Changes to a minibinder for a Streptomyces ChsH2 OB-fold protein

The target was a ChsH2 C-terminal OB-fold domain-containing protein from Streptomyces, possibly just one domain of it.

Target sequence: MGPRGTVTTYCIVNIKAKNLDIEVPYVYAHIALDGADLALHGRIGGIPYDQVRMGLRVEPVWTDGGRHPDHYRPTGEPDADYETYKELL

Starting 93-residue minibinder: GNYLKVSFKMLQKIIDLAFAASGAYAKLLKAKEDGDGEYYLEVEFHFVDEDGEEVTELARFRFDAATGYISFYDDDDDDGEVRIPAKTLAALN

Predicted structure:
């Protein structure tokens, strides 16, 4: 459900925000979505933070009642070529 | 010396990424290089609180371009940091 994407830029967040119920550290990424000239931000989960990289292929993970994905996780696909996402950095 | 300087535009992109999870709009108001690759930043955050009210808050950070670390400027407790990987910095430049 929902399009797959490619991690472009990302950061490791180790600041606990008052309004977020997310354990630190976590990875937040800019994600280029398949099939459109669109990008959005999302948390990357399901992978150790030191293995997240530009080009990582990801898919949305939903929880009950969410209007947005809870996070994105690796699909297991090979990394995308830089040339396929460079315009959405 | 002749150090590579990080532009105001690049610093805004860095701030956009670093604080995207908060759900807040982060606007870089001021940036000053006050060391070799070290930046003082004033950031204005705009968000809607749990009562539905629009809130504006100012925060001050330091950013070290050599390490990619962003941390609170005035805070002396364990508030943590955001780390921007070197490849991300290169891509935002």
């Amino acid at each position: 459900m929902g399009p797959r994407g490619t991690v472009t830029t990302y950061c490791i967040v180790n600041i606990k925000a008052k309004n977020l119920d997310i354990e630190v550290p976590y990875v937040y990424a800019h994600i280029a979505l398949d099939g459109a000239d669109l990008a959005l931000h999302g948390r990357i989960g399901g992978i150790p933070y030191d293995q997240v990289r530009m080009g990582l292929r990801v898919e949305p993970v939903w929880t009950d009642g969410g209007r947005h994905p809870d996070h994105y996780r690796p699909t297991g696909e090979p990394d995308a070529d830089y040339e396929t996402y460079k315009e959405l950095l | 010396g002749n150090y590579l300087k990080v532009s105001f535009k690049m610093l805004q992109k860095i701030i956009d990424l670093a604080f995207a999870a908060s759900g807040a709009y982060a606007k870089l108001l001021k940036a000053k290089e006050d060391g070799d690759g070290e930046y003082y930043l004033e950031v204005e955050f705009h968000f809607v609180d749990e009562d539905g009210e629009e809130v504006t808050e100012l925060a001050r950070f330091r950013f070290d371009a050599a390490t990619g670390y962003i941390s609170f400027y005035d805070d002396d407790d364990d508030d943590g940091e955001v780390r921007i990987p070197a490849k991300t910095l290169a891509a935002l430049n």

The target's site comprised strand residues Thr9 to Asn14, Tyr26, Tyr28 to His30 and His41, with Ile15, Ala17, Leu20, Met54 and Leu89 in loops. The binder's fifth strand paired with target Ile12 and Asn14, flanked by contacts from its two helices. All structures here were predicted, and every verdict on binding came from scoring those models, with nothing measured. Each step changed the parent sequence, meaning the best binder up to that point.

Step 1 was L17Q/A20S/F72W/A91L. Leu17, in the first helix, had rested on target Thr9, Tyr10 and Cys11, loop residue Ala20 on Tyr28 and His41, and fourth-strand Phe72 on Ile15. Ala91, in the second helix, had grazed Thr9, Met54 and Leu89. The variant scored far below the parent and could not be placed reliably. Polar groups at two nonpolar contacts may have contributed.

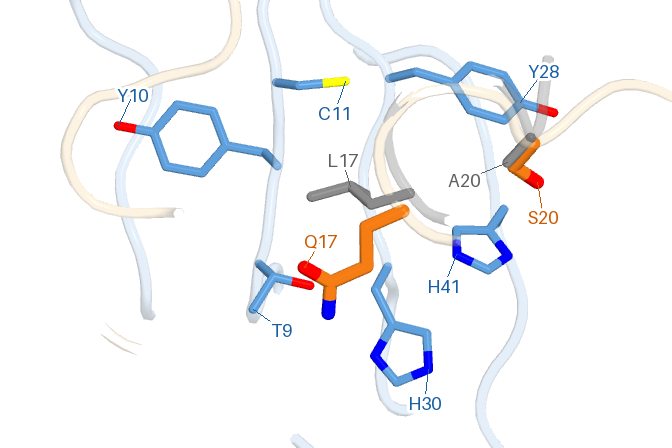
L17Q/A20S overlaid on the parent's pose near target Thr9, Cys11 and Tyr28, with old side chains gray, new ones orange and target residues blue. In every panel, a dashed line is a polar contact in that particular model; the discussion ignores those that don't recur across predictions.

Step 2 tried F19K/E81D. First-helix Phe19 had brushed target Ile15, while fifth-strand Glu81 had paired backbones with Asn14 and made a further hydrogen bond to it. The modelled interaction got weaker. Lys19 only skimmed target Tyr28, and Asp81 kept just the backbone pairing, perhaps being too short for the other bond. Binder Ala20 and Ala21 also lost target His41 and Tyr26, respectively.

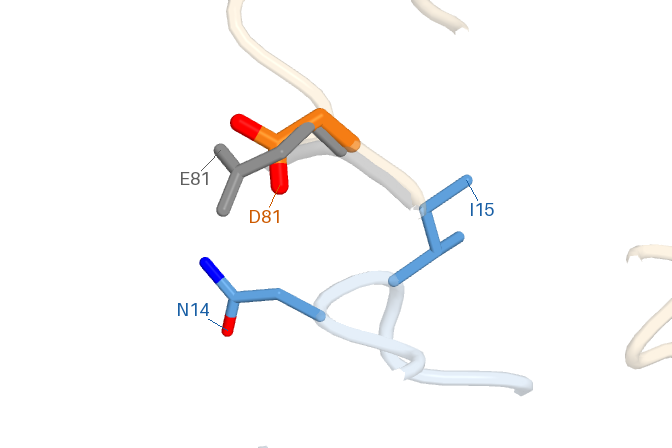
E81D beside target Asn14 and Ile15.

In step 3, E81D/K87Y altered the same partner of target Asn14 and a second-helix lysine that had lightly touched Met54. This was predicted to be very damaging. The binder adopted another pose, with neither new residue in steady contact. Asp81 had preserved strand pairing in step 2, so the bulky tyrosine, or the combination, may have been responsible.

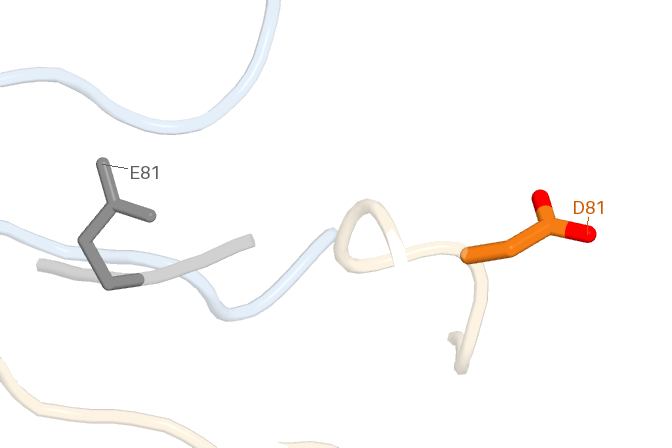
E81D with the old binder overlaid on the new pose, and no target residue near enough to draw.

Step 4 introduced F19Y/F72P/T88I/A91P. Both phenylalanines had touched target Ile15, Phe19 only faintly. Second-helix Thr88 had lain against Thr9 and hydrogen-bonded to the Tyr10 backbone, with Ala91 at the fringe. By the model, binding became much less likely. The pose shifted, binder positions 88 and 91 disengaged, and Glu81 lost its bonds to target Asn14. Isoleucine lacks threonine's hydroxyl, and prolines disrupt strands and helices, so several causes were plausible.

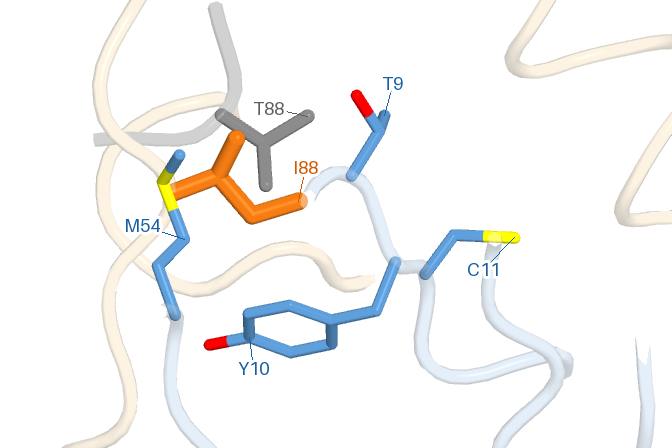
T88I near target Thr9, Tyr10, Cys11 and Met54.

Step 5, L17V/F19L/I84V/L92I, involved Leu17 on the target's Thr9 to Cys11 stretch and second-helix Leu92 on Thr9. Phe19 and fifth-strand Ile84 had been marginal neighbors of Ile15 and Cys11. The set was computed to be highly unfavorable, and no dependable pose emerged. All four positions stayed hydrophobic, suggesting that size and branching mattered too.

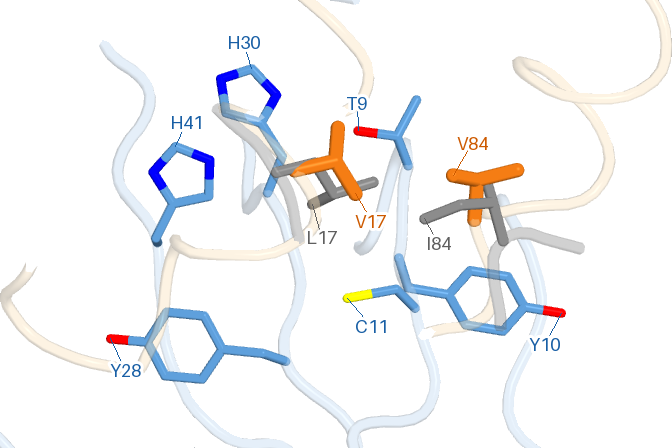
L17V/I84V overlaid on the parent's pose near target Thr9, Tyr10 and Cys11.

A18Y/F72Y/E81R/A91W made up step 6. First-helix Ala18 had grazed target Cys11 and Val13, Phe72 had met Ile15, Glu81 had bonded to Asn14, and Ala91 had sat loosely by Met54. The design scored far below its parent, with no trustworthy placement. Large rings replacing two alanines may have crowded the interface.

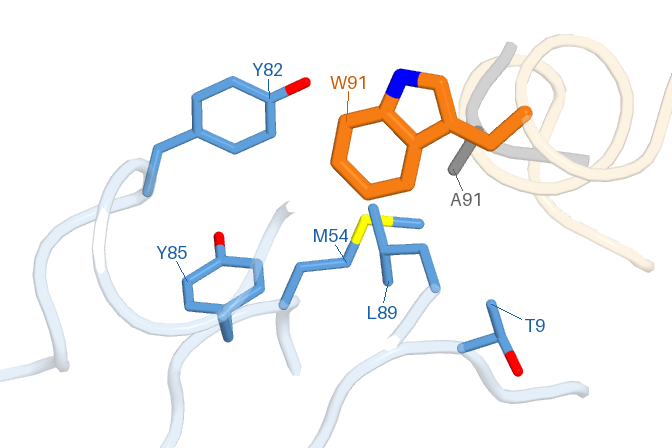
A91W with target Thr9, Met54, Tyr82, Tyr85 and Leu89.

Step 7 combined two loop changes, S22F/D78P. Ser22 had formed a backbone hydrogen bond to target Asn19, whereas Asp78 had no steady partner. The modelled interaction weakened sharply. Phe22 settled on target Val13 and Ile15, but binder Val82 lost both and Phe72 lost Ile15. The ring may have displaced existing contacts, or the proline may have distorted the loop before the pairing strand.

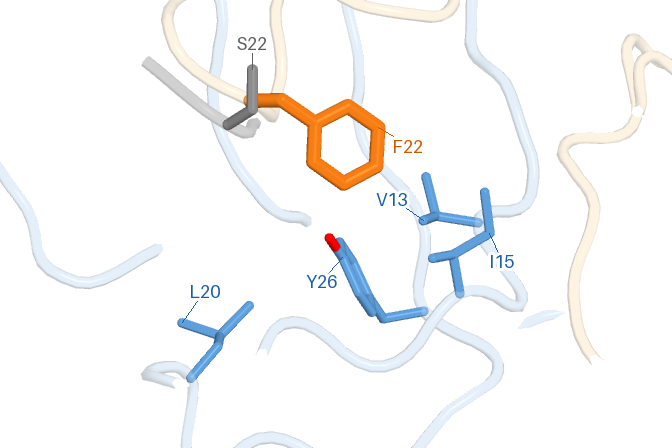
S22F among target Val13, Ile15, Leu20 and Tyr26.

Step 8 applied L17M/T88D to the two helix residues that had contacted target Thr9 and Tyr10. The pair was predicted to be severely damaging. In a different pose, Met17 reached target Ala29, His30 and His41 as well as Thr9 and Tyr10, while Asp88 held nothing steadily. A charge probably suited threonine's snug position poorly.

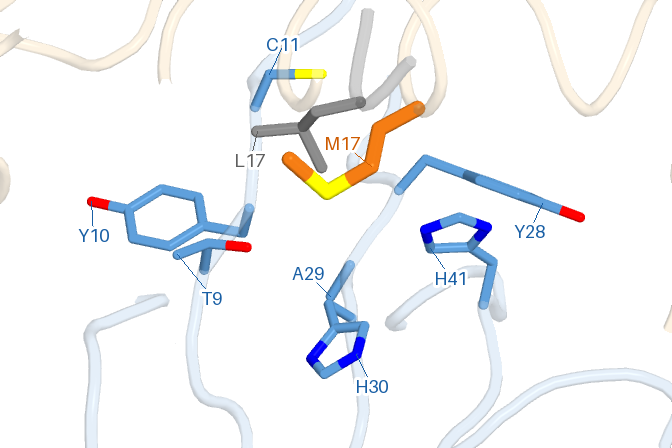
L17M near target Thr9, Tyr10, Ala29, His30 and His41.

Step 9 made E81Y/K87S, replacing the glutamate bonded to target Asn14 and the lysine at the edge of Met54. The variant scored above the parent and took its place. Tyr81 retained the hydrogen bonds and added packing against Asn14, while Ser87 fitted against Met54. Binder Arg83 gained packing on target Ile12, although Ser22 lost its bond to Asn19. A ring covering the paired strands and a smaller helix residue probably allowed a closer fit, but their shares could not be separated.

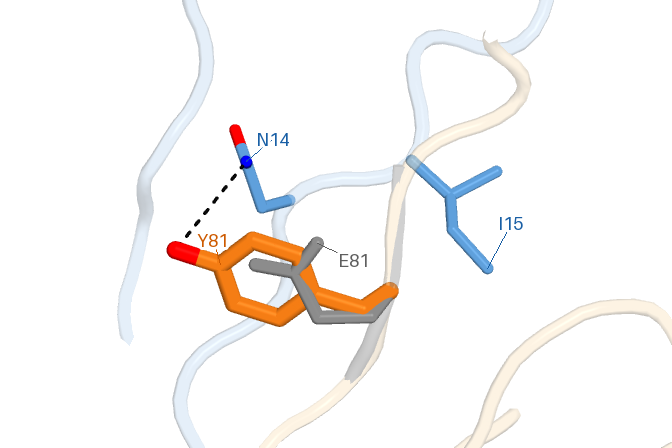
E81Y next to target Asn14 and Ile15.

Step 10 tested L17F/F19Y/A21M/P85A. Leu17 had covered target Thr9 to Cys11 and Phe19 had skimmed Ile15. In the loops, Ala21 had touched target Tyr26 and Tyr28, and Pro85 had touched Tyr10 and Ile12. The result was much less likely to bind, by the model. Phe17 spread to target Tyr28, His30 and His41, Met21 kept both tyrosines, and Ala85 paired backbones with Tyr10 but left Ile12. Binder Ala20 lost target His41, possibly because the added bulk disturbed the fit.

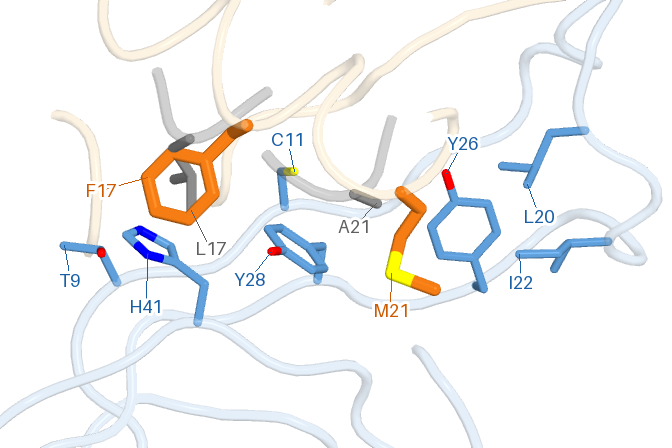
L17F/A21M near target Thr9, Cys11, Tyr26, Tyr28 and His41.

Step 11 brought S22F/S71R/G80N/L92Y. Ser22 had by then only grazed target Leu20, fourth-strand Ser71 had no steady contact, loop residue Gly80 had brushed Asn14 and Ile15, and Leu92 had leaned on Thr9. The modelled interaction got stronger, and this became the parent sequence. Phe22 covered target Val13, Ile15 and Ala17, Tyr92 added a hydrogen bond to Thr9, and binder Asp79 gained a backbone bond to Asn14. Arg71 stayed clear and Asn80 remained peripheral. The aromatics seemed the likeliest contributors. Unlike in step 7, Phe22 arrived without costing its neighbors their contacts, suggesting that its value depended on the surrounding sequence.

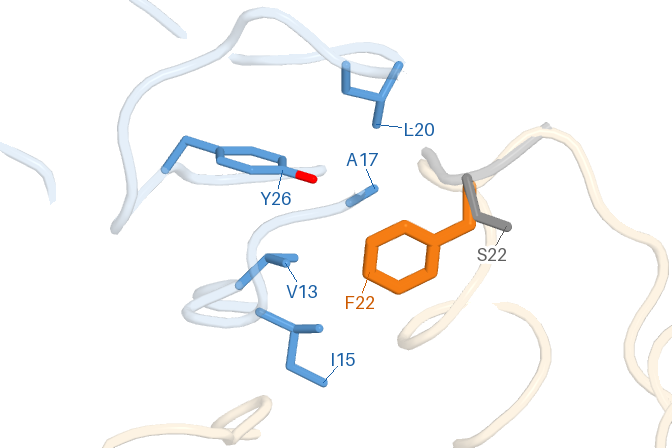
S22F among target Val13, Ile15 and Ala17.

Step 12 was A21L/F22M/R83Y/T88S. Ala21 had met target Tyr26 and Tyr28, Phe22 the patch around Ile15, fifth-strand Arg83 had paired with Ile12, and Thr88 had held Thr9 and Tyr10. Together the changes were computed to be unfavorable. Tyr83 and Ser88 preserved their contacts and Leu21 added target Leu20, but Met22 missed Val13. Binder Leu17, Ala20 and Pro85 lost target Thr9, His41 and Ile12, respectively, hinting that the reshaped loop had nudged the binder.

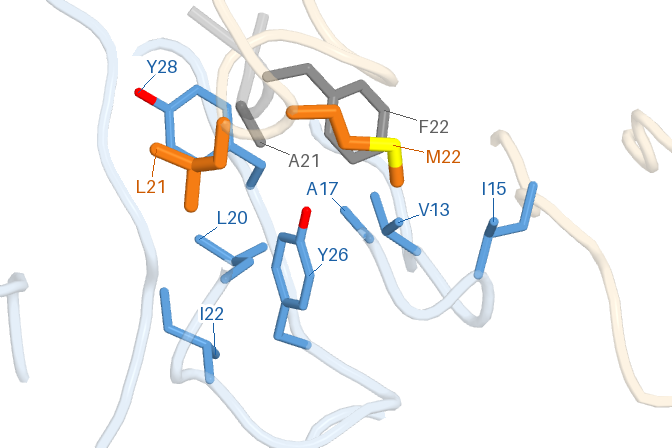
F22M/A21L with target Val13, Ile15, Leu20, Tyr26 and Tyr28.

In step 13, A21I/N80Q/A91I/Y92S changed Ala21 at the target's tyrosines, Asn80 near Asn14, Ala91 on Met54 and Leu89, and Tyr92 on Thr9. The variant fell far below the parent's score. Ile21 added target Ile22, Ile91 reached Thr9 and Gln80 stayed peripheral, but Ser92 lost contact. Binder Phe22 also left target Val13, and Ser87 left Met54. Serine was probably too short to replace the tyrosine, and the isoleucines may have acted as wedges.

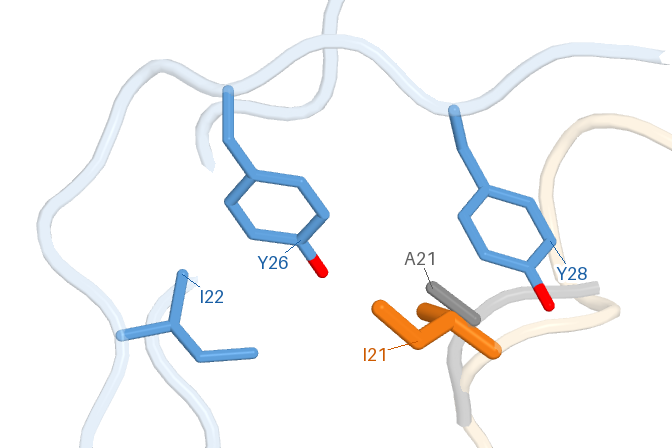
A21I beside target Ile22, Tyr26 and Tyr28.

Step 14 used A20G/G23R/E50D/S87A. Ala20 had rested on target Tyr28 and His41, and Ser87 on Met54, while loop residues Gly23 and Glu50 had no lasting contacts. By the model, this design was less likely to bind. Gly20 traded its packing for a backbone hydrogen bond to Tyr28, Arg23 reached target Leu20, and Asp50 stayed away. Ala87 kept Met54, though binder Ala91 lost it. The new contacts perhaps failed to make up for the missing methyl at position 20.

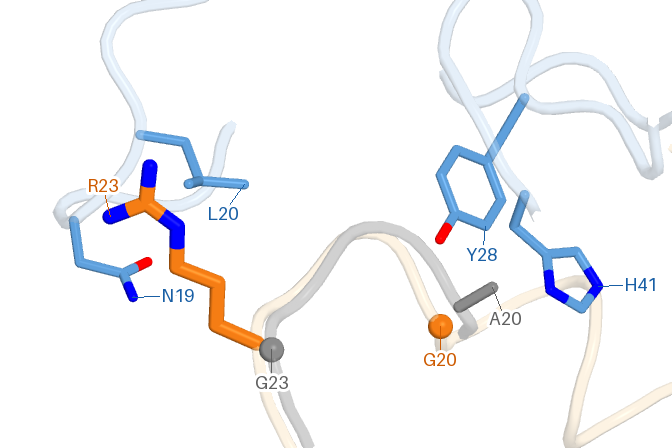
A20G/G23R near target Asn19, Leu20, Tyr28 and His41.

For step 15, the changes were F22M/E50D/Y81E/T88S. Phe22 had covered target Val13, Ile15 and Ala17, Glu50 had been uninvolved, Tyr81 had lain on Asn14, and Thr88 had engaged Thr9 and Tyr10. The modelled interaction got much weaker. Met22 retained only Ile15, Glu81 only its backbone pairing, and binder Arg83 stopped packing on Ile12. Ser88 kept its contacts and Asp50 grazed target Asn19. Removing two rings probably thinned the packing.

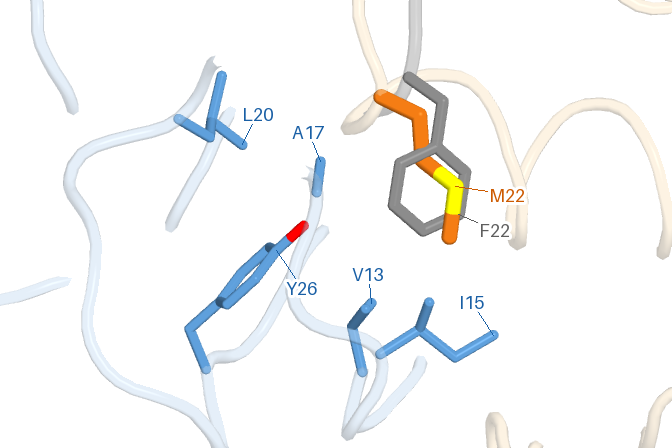
F22M with target Val13, Ile15 and Ala17.

Step 16, L17F/R83L, replaced the leucine on target Thr9 to Cys11 and Ala29, and the arginine paired with Ile12. It was predicted to be strongly damaging. Phe17 found no steady partner and Leu83 merely brushed Cys11, while binder Ala20, Ala21 and Phe72 lost target His41, Tyr26 and Ile15. Leucine has the same backbone bonding groups as arginine, so the lost pairing may have reflected an oversized ring at position 17 dislodging the binder.

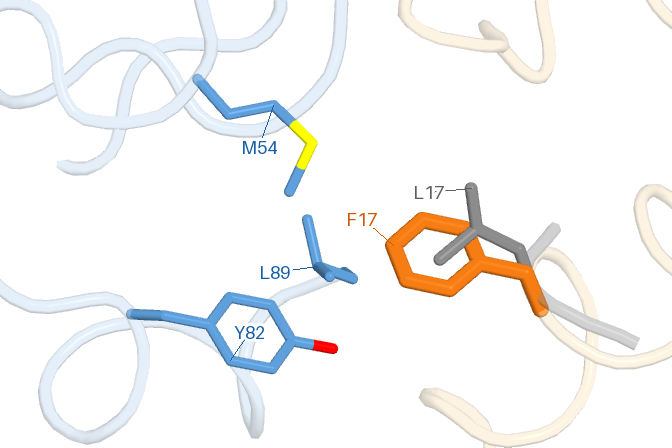
L17F with the old binder overlaid on the new pose, near target Met54, Tyr82 and Leu89.

Step 17 applied L17N/A21V/F22L/A91V to that same leucine, Ala21 at target Tyr26 and Tyr28, Phe22 over Val13, Ile15 and Ala17, and Ala91 at Met54 and Leu89. The outcome was computed to be very unfavorable. Both valines retained their partners, but Asn17 swapped its packing for a hydrogen bond to target His41, and Leu22 only skimmed Ala17 and Leu20. Lost hydrophobic cover was the likely cause.

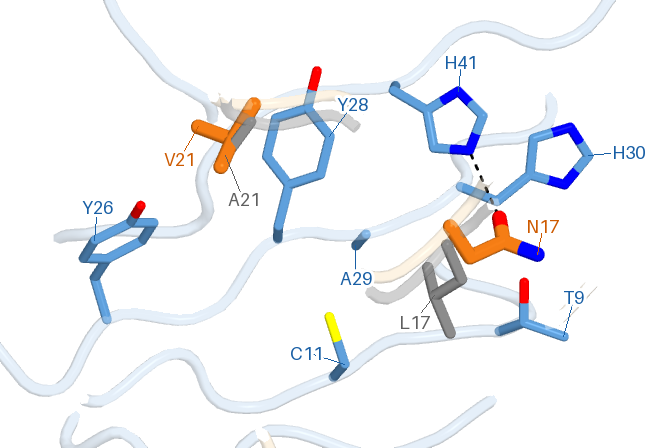
L17N/A21V near target Thr9, Cys11, Tyr26, Tyr28 and His41.

The best design came from step 11 and carried S22F/S71R/G80N/E81Y/K87S/L92Y. It scored above the start, with a confidently predicted interface.

Final sequence: GNYLKVSFKMLQKIIDLAFAAFGAYAKLLKAKEDGDGEYYLEVEFHFVDEDGEEVTELARFRFDAATGYIRFYDDDDDDNYVRIPASTLAAYN

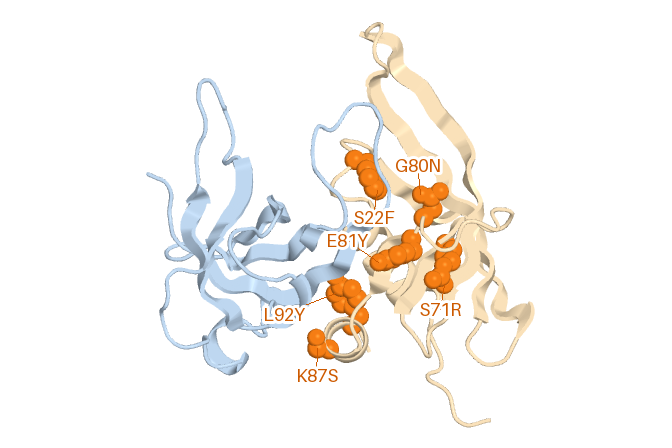
The final complex, with the target pale blue, the binder pale orange and side chains differing from the start as orange spheres.

Since changes always came in groups, preferences at single positions remained inferences. The predictions favored a binder strand paired through positions 81 and 83 with target Asn14 and Ile12, with Val82 on Cys11, Val13 and Ile15, and Pro85 on Tyr10 to Ile12. They favored leucine at binder position 17, where every variant carrying a replacement scored far lower. Aromatic side chains suited the edges: binder Phe22 and Phe72 around target Ile15, Tyr81 on Asn14 and Tyr92 on Thr9. Small residues suited the close approaches: binder Ala20 and Ala21 at target Tyr28, Ser87 and Ala91 at Met54, and Thr88 with its hydroxyl near the Tyr10 backbone. The models argued against enlarging those small residues, putting polar groups at position 17, removing the rings or the position 88 hydroxyl, and adding prolines in or near the contacting strands and helices.